# Fitting a nanobody to a helical surface of a TIGR01244 phosphatase

A mostly helical surface rich in leucine, methionine and glycine poses a double chemical problem: a binder has to cover nonpolar side chains without stranding the exposed backbone and polar groups between them. Here that surface belongs to a TIGR01244 family phosphatase from Hyphomicrobiales, and the binder is a nanobody. Every structure and effect below is predicted, and none comes from measurement.

Target sequence: MDLKPLDDRVSVSGQVAPGEIGEIARRGFTTLICNRPDGEAPGQPRFEEIAEQAREAGMEAVFLPVTGATLGPAAARQFADAIGRSDGPVLAYCRTGTRSTALWTLSRLMEGDPKDRLRESTARAGYDMSGLLDNA

Starting nanobody: ELQLVESGGGLVQAGGSLTVSCAASGRAFPIYYMGWSRQAPGKERELVAGIYFIGETEYADTVKGRFTISRDNAKNTLYLQMNSLKPEDTAMYYCAAKTFDIRGIRSTYWGQGTQVTVSG

Predicted starting complex, target first:
């Protein structure tokens, strides 16, 4: 399980397995956001299975799937809203963490965060957001 | 405003390879998609390949397996590698970039095109 912090509240990862939910909860996460549509790959856990495990572990689970075509300001606002409603740290995931990181990056740009800070935070987490940041 | 300049077109023999490129310059809202379309004389412009900023790609069925789209974020340049070229690939190749603003309004910018001619 390889969780990448983006800031004090939000971390991202690739696909979460149902068996990892207990440890995610023990690490203090209170909200799990799924940015991956169901059915992208064989053997992919369905969101409802992940959500059931999250609820059993005392976490909130949010389904906010995006693709390259649907990722944009509206999805970023929904992402930020889910973070704002969370009582504590948030883990967001997709297949590799890239879409989740892009949603976070766009939400922070919309709030006026400096591009250089966002570039540093996402690069430290191992994600290249240059395609989004270089033209903003 | 965003400006797109294509280059790399030319004459190539059937079975050959060619790379076309598109340099993006100027300031605009975030670019969520860049792509190549083509238009042969007397035909409608058709999508060839596209790439979203998160790396997802799409291809027209007629070019799958032969063409590869890629983007170099450091150079702000889009590439189309064309292999196993056929006379039917002869067309003007246009670069496009799609942006959105803070309100979610989307815009499309086009280059002026680069000619690719495949001789049999």

Residues are numbered sequentially along each chain, without an antibody scheme. Initially, the nanobody's CDR1 loop lies against target Leu132, Asn135 and Ala136, CDR2 covers the region around target Gly68 and Leu71, and CDR3 meets target Pro73 and Leu106. Each variant adds a mutation to the current lead, at first the starting nanobody, and replaces it only if predicted binding improves.

## 1. Isoleucine 102 to serine

Changing isoleucine 102 to serine reduces predicted binding. In CDR3, Ile102 grazes target Met110, whereas the serine variant cannot be placed reliably. A small polar group probably suits the methionine poorly.

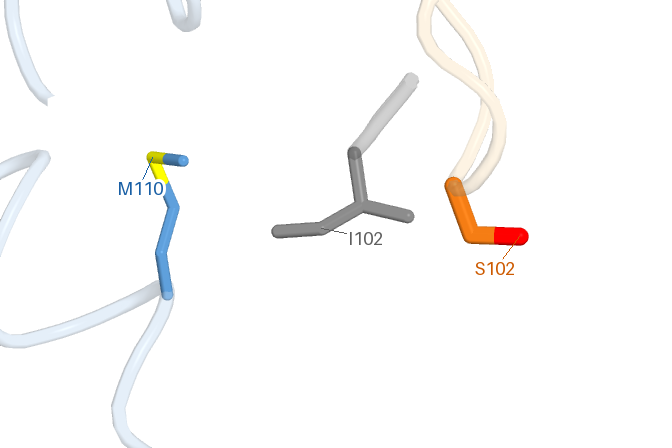
Isoleucine 102 (gray) to serine (orange) near target Met110 (blue), with the variant overlaid on the earlier pose. Throughout, dashed lines are the polar contacts of just the one model drawn; the text goes by what most predictions agree on, which may be fewer bonds.

## 2. Isoleucine 102 to leucine

Changing isoleucine 102 to leucine greatly improves predicted binding. The marginal contact with target Met110 becomes real packing, and binder Ile54 gains contact with target Thr98. Leucine is the same size but branches farther from the backbone, so shape is the likely explanation. This variant becomes the current lead.

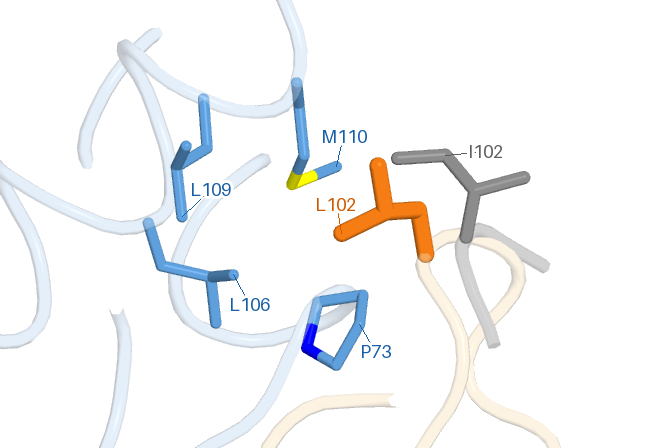
Isoleucine 102 to leucine, with target Pro73, Leu106, Leu109 and Met110.

## 3. Aspartate 101 to alanine

With aspartate 101 mutated to alanine, predicted binding is sharply reduced. Asp101 in CDR3 only brushes target Pro73, yet the alanine variant has no dependable pose. So faint a contact cannot explain the loss; the aspartate may support the loop's shape.

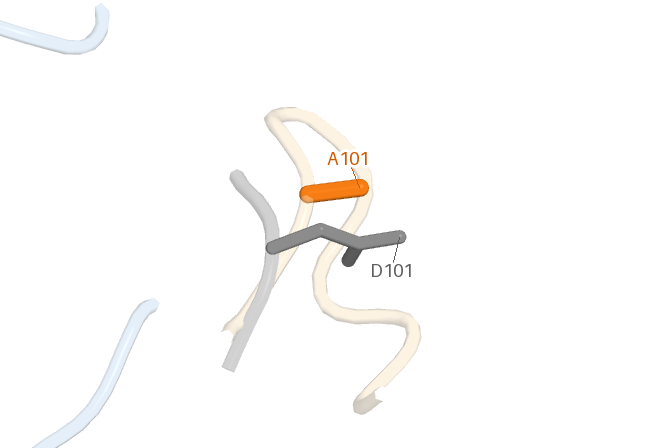
Aspartate 101 to alanine, with no target residue close enough to draw.

## 4. Isoleucine 31 to valine

Mutating isoleucine 31 to valine leaves predicted binding essentially unchanged. In the current lead, this CDR1 residue lightly touches target Gly131 and Asn135, and valine reaches only Gly131. The extra carbon appears to contribute little.

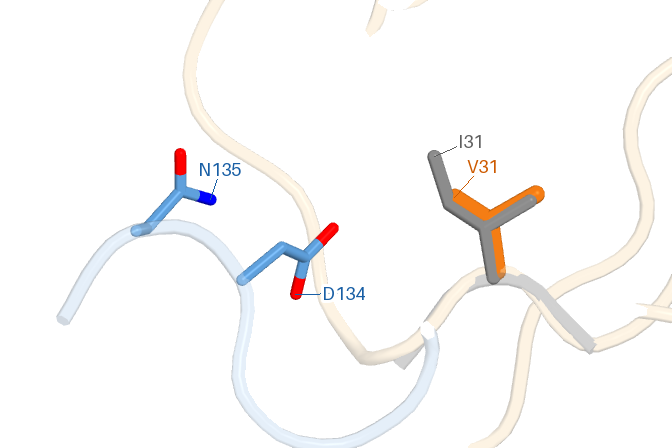
Isoleucine 31 to valine, beside target Asp134 and Asn135.

## 5. Glycine 104 to leucine

The mutation of glycine 104 to leucine strongly reduces predicted binding. Gly104 in CDR3 skims target Pro73, and with leucine no trustworthy pose emerges. The loop may lack room for the side chain, or need backbone angles that glycine adopts most easily.

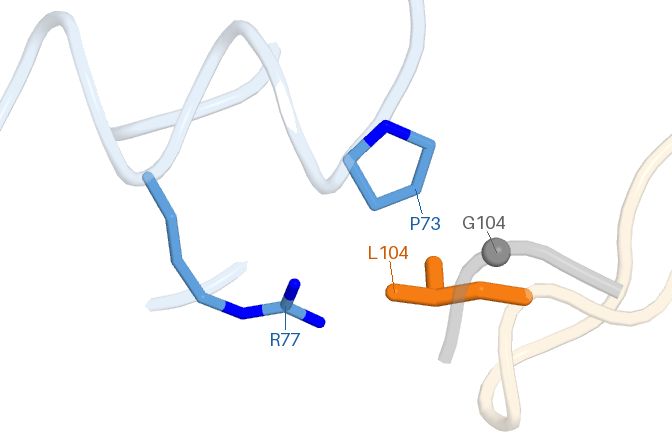
Glycine 104 to leucine, overlaid on the earlier pose near target Pro73 and Arg77.

## 6. Phenylalanine 29 to glycine

When phenylalanine 29 changes to glycine, predicted binding is improved. Phe29 in CDR1 hardly meets target Asn135, but Gly29 forms a hydrogen bond with its backbone, and the backbone of binder Gly26 also bonds to Asn135. Removing the ring plausibly lets the loop settle closer. Although binder Phe53 loses packing against target Leu71 and Ala102, and binder Ile54 against target Thr98, Gly29 joins Leu102 in the current lead.

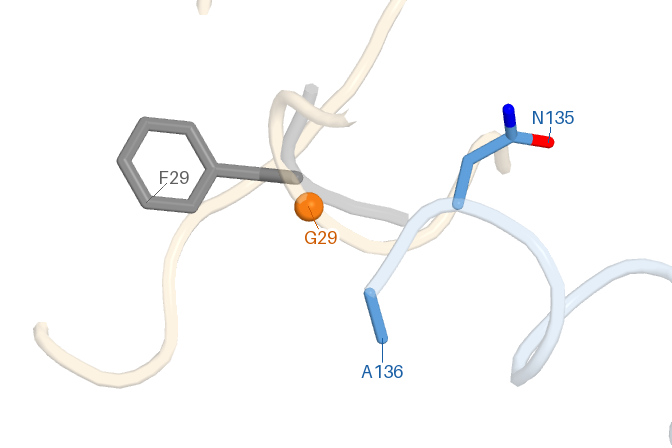
Phenylalanine 29 to glycine, with target Asn135 and Ala136.

## 7. Leucine 102 to phenylalanine

Taking leucine 102 to phenylalanine leaves predicted binding about the same. Both residues rest against target Leu109 and Met110, and Phe102 adds a backbone hydrogen bond to target Arg77. Leucine seems to cover this nonpolar patch adequately, and it stays.

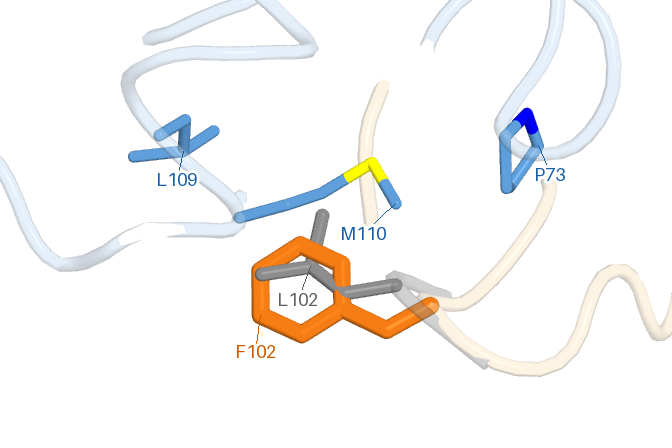
Leucine 102 to phenylalanine, with target Pro73, Leu109 and Met110.

## 8. Arginine 106 to tyrosine

After mutation of arginine 106 to tyrosine, predicted binding is effectively unchanged. Arg106 in CDR3 donates a hydrogen bond to the backbone of target Leu71, while tyrosine merely grazes target Gly72 and Pro73. Binder Gly26 and Ala28 also lose their backbone bonds to target Asn135. The contacts do not explain why these losses cost so little.

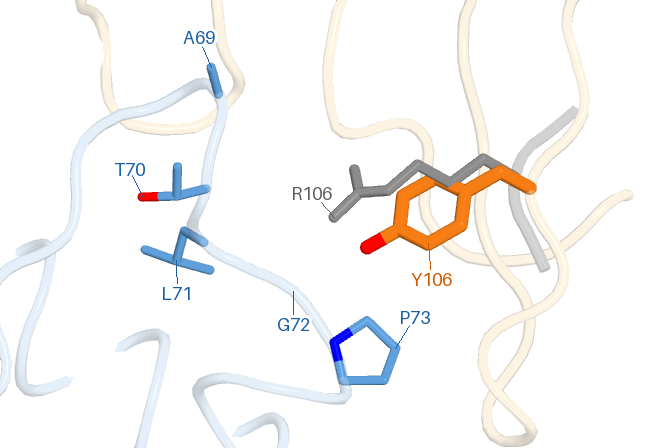
Arginine 106 to tyrosine, along the target stretch from Ala69 to Pro73.

## 9. Glycine 29 to threonine

Changing glycine 29 to threonine makes no clear difference to predicted binding. Thr29 only brushes target Asn135, which loses its hydrogen bonds to the binder backbone at positions 26, 28 and 29, along with packing from binder Ile31. Glycine's earlier benefit may therefore owe more to removing phenylalanine than to forming those bonds.

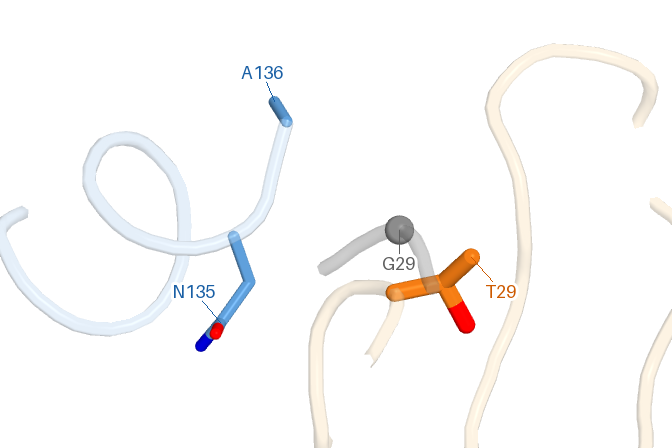
Glycine 29 to threonine, beside target Asn135 and Ala136.

## 10. Phenylalanine 100 to tyrosine

Mutating phenylalanine 100 to tyrosine reduces predicted binding. Either ring at this CDR3 position lies against target Gly72, Pro73 and Leu106, but with tyrosine, binder Arg106 loses its bond to target Leu71. Since variant 8 tolerates that loss, the likelier cost is placing a hydroxyl in nonpolar surroundings.

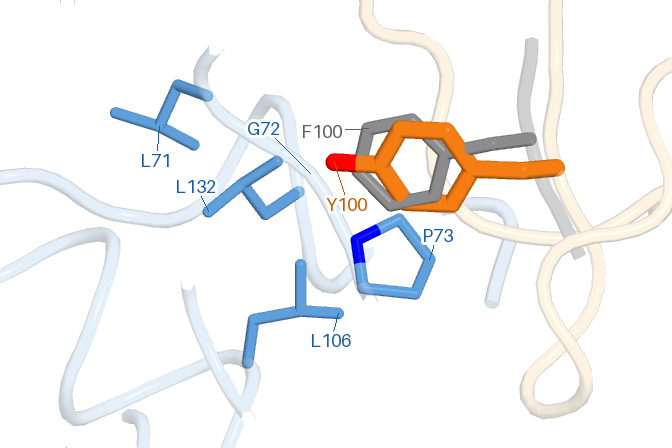
Phenylalanine 100 to tyrosine, among target Leu71, Gly72, Pro73, Leu106 and Leu132.

## 11. Isoleucine 31 to glutamine

With isoleucine 31 changed to glutamine, predicted binding holds roughly steady. A hydrogen bond to target Asn135 replaces packing against it, while binder Gly26, Ala28 and Asn76 lose their bonds to that residue. The new interaction may simply offset the old ones.

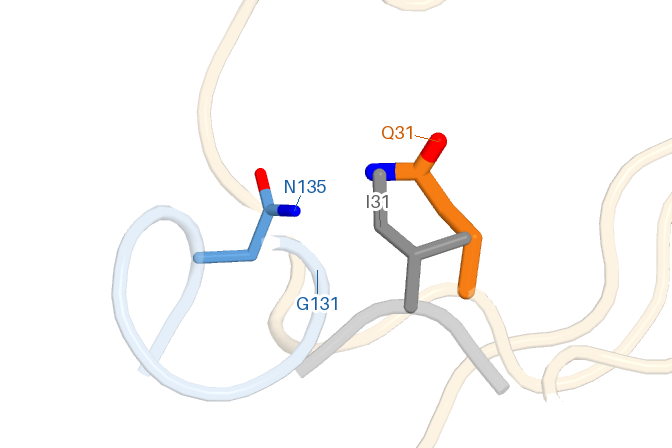
Isoleucine 31 to glutamine, with target Gly131 and Asn135.

## 12. Arginine 27 to threonine

The mutation of arginine 27 to threonine leaves predicted binding largely unchanged. Arg27 in CDR1 leans on target Asn135, whereas threonine finds no lasting partner. Binder Gly26, Ala28 and Ile31 lose their Asn135 contacts too, again suggesting a forgiving edge of the interface.

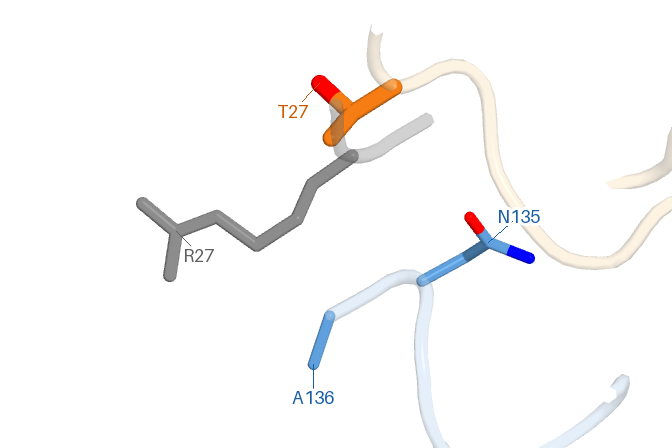
Arginine 27 to threonine, near target Asn135 and Ala136.

## 13. Aspartate 101 to methionine

On changing aspartate 101 to methionine, predicted binding is greatly reduced. Both residues scarcely reach target Pro73. Binder Phe53 regains target Ala102 and binder Arg106 loses its bond to target Leu71, which hardly accounts for the drop. As alanine also fares badly, the aspartate's charge or hydrogen bonding probably matters more than its size.

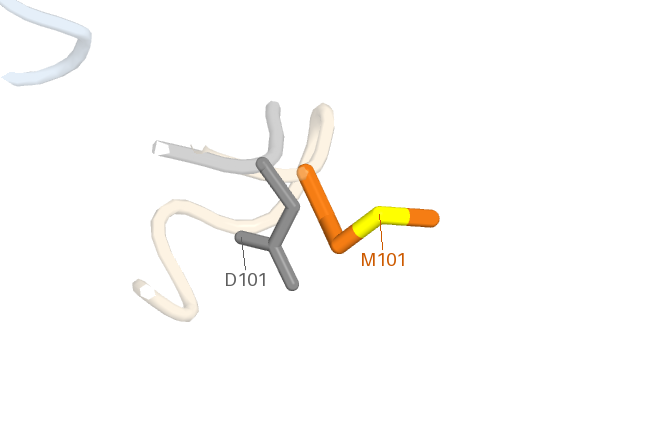
Aspartate 101 to methionine, with no target residue within drawing range.

## 14. Tyrosine 32 to isoleucine

Mutating tyrosine 32 to isoleucine improves predicted binding. Tyr32 in CDR1 grazes target Gly68, while isoleucine lightly touches target Leu71, Gly72, Leu106 and Leu132. Binder Pro30 trades target Ala136 for Leu109, binder Phe53 and Glu56 gain packing against target Ala102 and Thr67 respectively, and binder Arg106 loses its bond to target Leu71. A smaller, nonpolar side chain may help its neighbors sit more snugly. Ile32 enters the current lead.

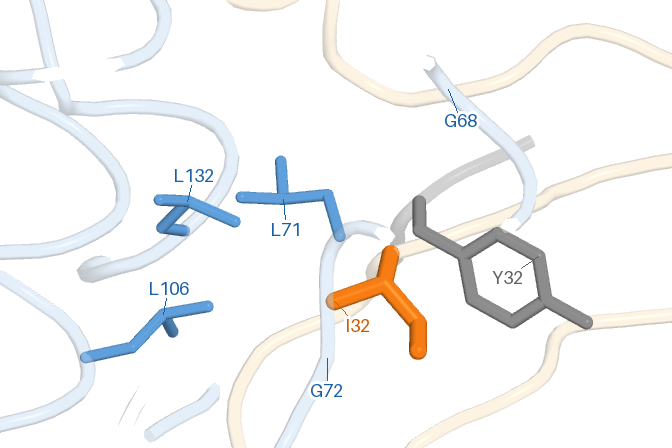
Tyrosine 32 to isoleucine, with target Gly68, Leu71, Gly72, Leu106 and Leu132.

## 15. Glycine 104 to valine

When glycine 104 changes to valine, predicted binding is reduced. Glycine's faint contacts with target Pro73, Arg77 and Met110 disappear. Binder Phe100 loses target Gly72, binder Arg103 loses its backbone bond to target Arg77, and binder Pro30 returns from target Leu109 to Ala136. As with leucine, a bulky side chain here seems to disturb CDR3.

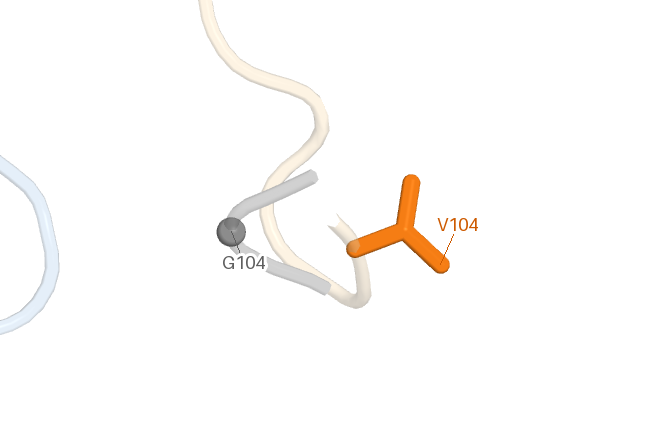
Glycine 104 to valine, with the earlier binder overlaid on the new pose and no target residue near enough to draw.

## 16. Isoleucine 54 to tyrosine

Changing isoleucine 54 to tyrosine severely reduces predicted binding. Ile54 in CDR2 fits against target Thr67, Gly68 and Arg99. Tyrosine bonds to the Gly68 backbone and meets target Thr98 and Arg99, but the nanobody shifts. Binder Phe53 and Phe100 gain packing, yet binder Glu56 approaches the similarly charged target Glu40, and binder Leu2, Gly26 and Ala28 lose target Asn135. The larger ring probably forces a less favorable overall fit.

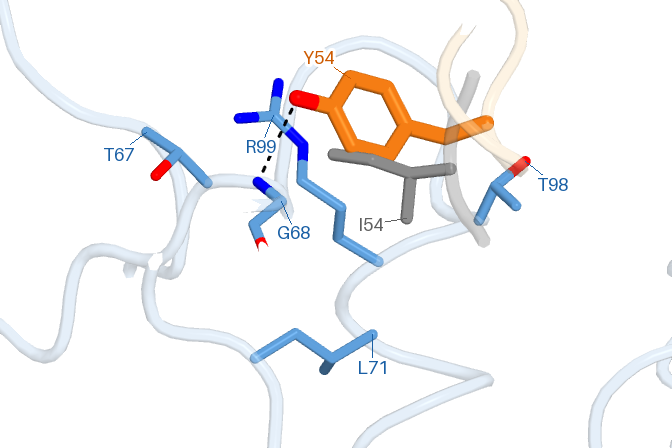
Isoleucine 54 to tyrosine, with target Thr67, Gly68, Leu71, Thr98 and Arg99.

## The resulting design and what the predictions favor

The best design is variant 14, which combines isoleucine 102 to leucine, phenylalanine 29 to glycine and tyrosine 32 to isoleucine. Its predicted binding is greatly improved over the start, and its interface is modelled with confidence.

Final nanobody: ELQLVESGGGLVQAGGSLTVSCAASGRAGPIIYMGWSRQAPGKERELVAGIYFIGETEYADTVKGRFTISRDNAKNTLYLQMNSLKPEDTAMYYCAAKTFDLRGIRSTYWGQGTQVTVSG

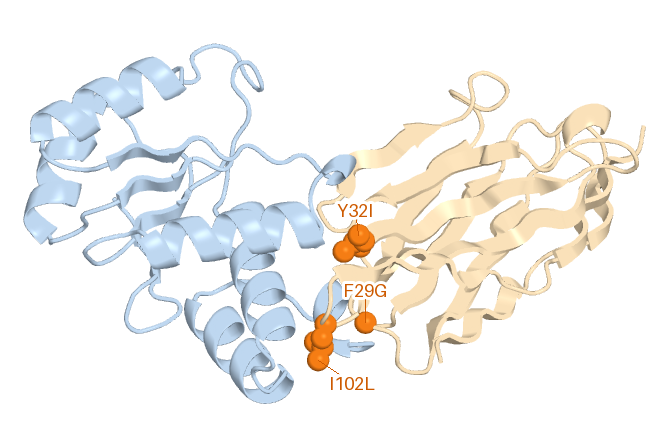
The final complex, with the target pale blue, the binder pale orange and side chains that differ from the start as orange spheres.

The predictions favor nonpolar CDR3 side chains over target Pro73, Leu106 and Met110: phenylalanine at binder position 100, and leucine or phenylalanine at 102. They also favor keeping Asp101 and Gly104, which may shape the loop despite making little contact.

In CDR2, isoleucine at 54 suits the space by target Gly68 and Arg99. Binder Tyr52, Phe53 and Glu56 also carry contacts, as does Pro30 in CDR1, though no variant tests them. Elsewhere in CDR1, the predictions prefer a small residue at 29 and isoleucine at 32, while positions 27 and 31 tolerate the alternatives tried, as does 106 in CDR3.

The modelled results argue against serine at 102, tyrosine at 100 or 54, bulk at 104 and loss of the aspartate at 101. On this surface, they favor well-fitted nonpolar side chains more consistently than added hydrogen bonds.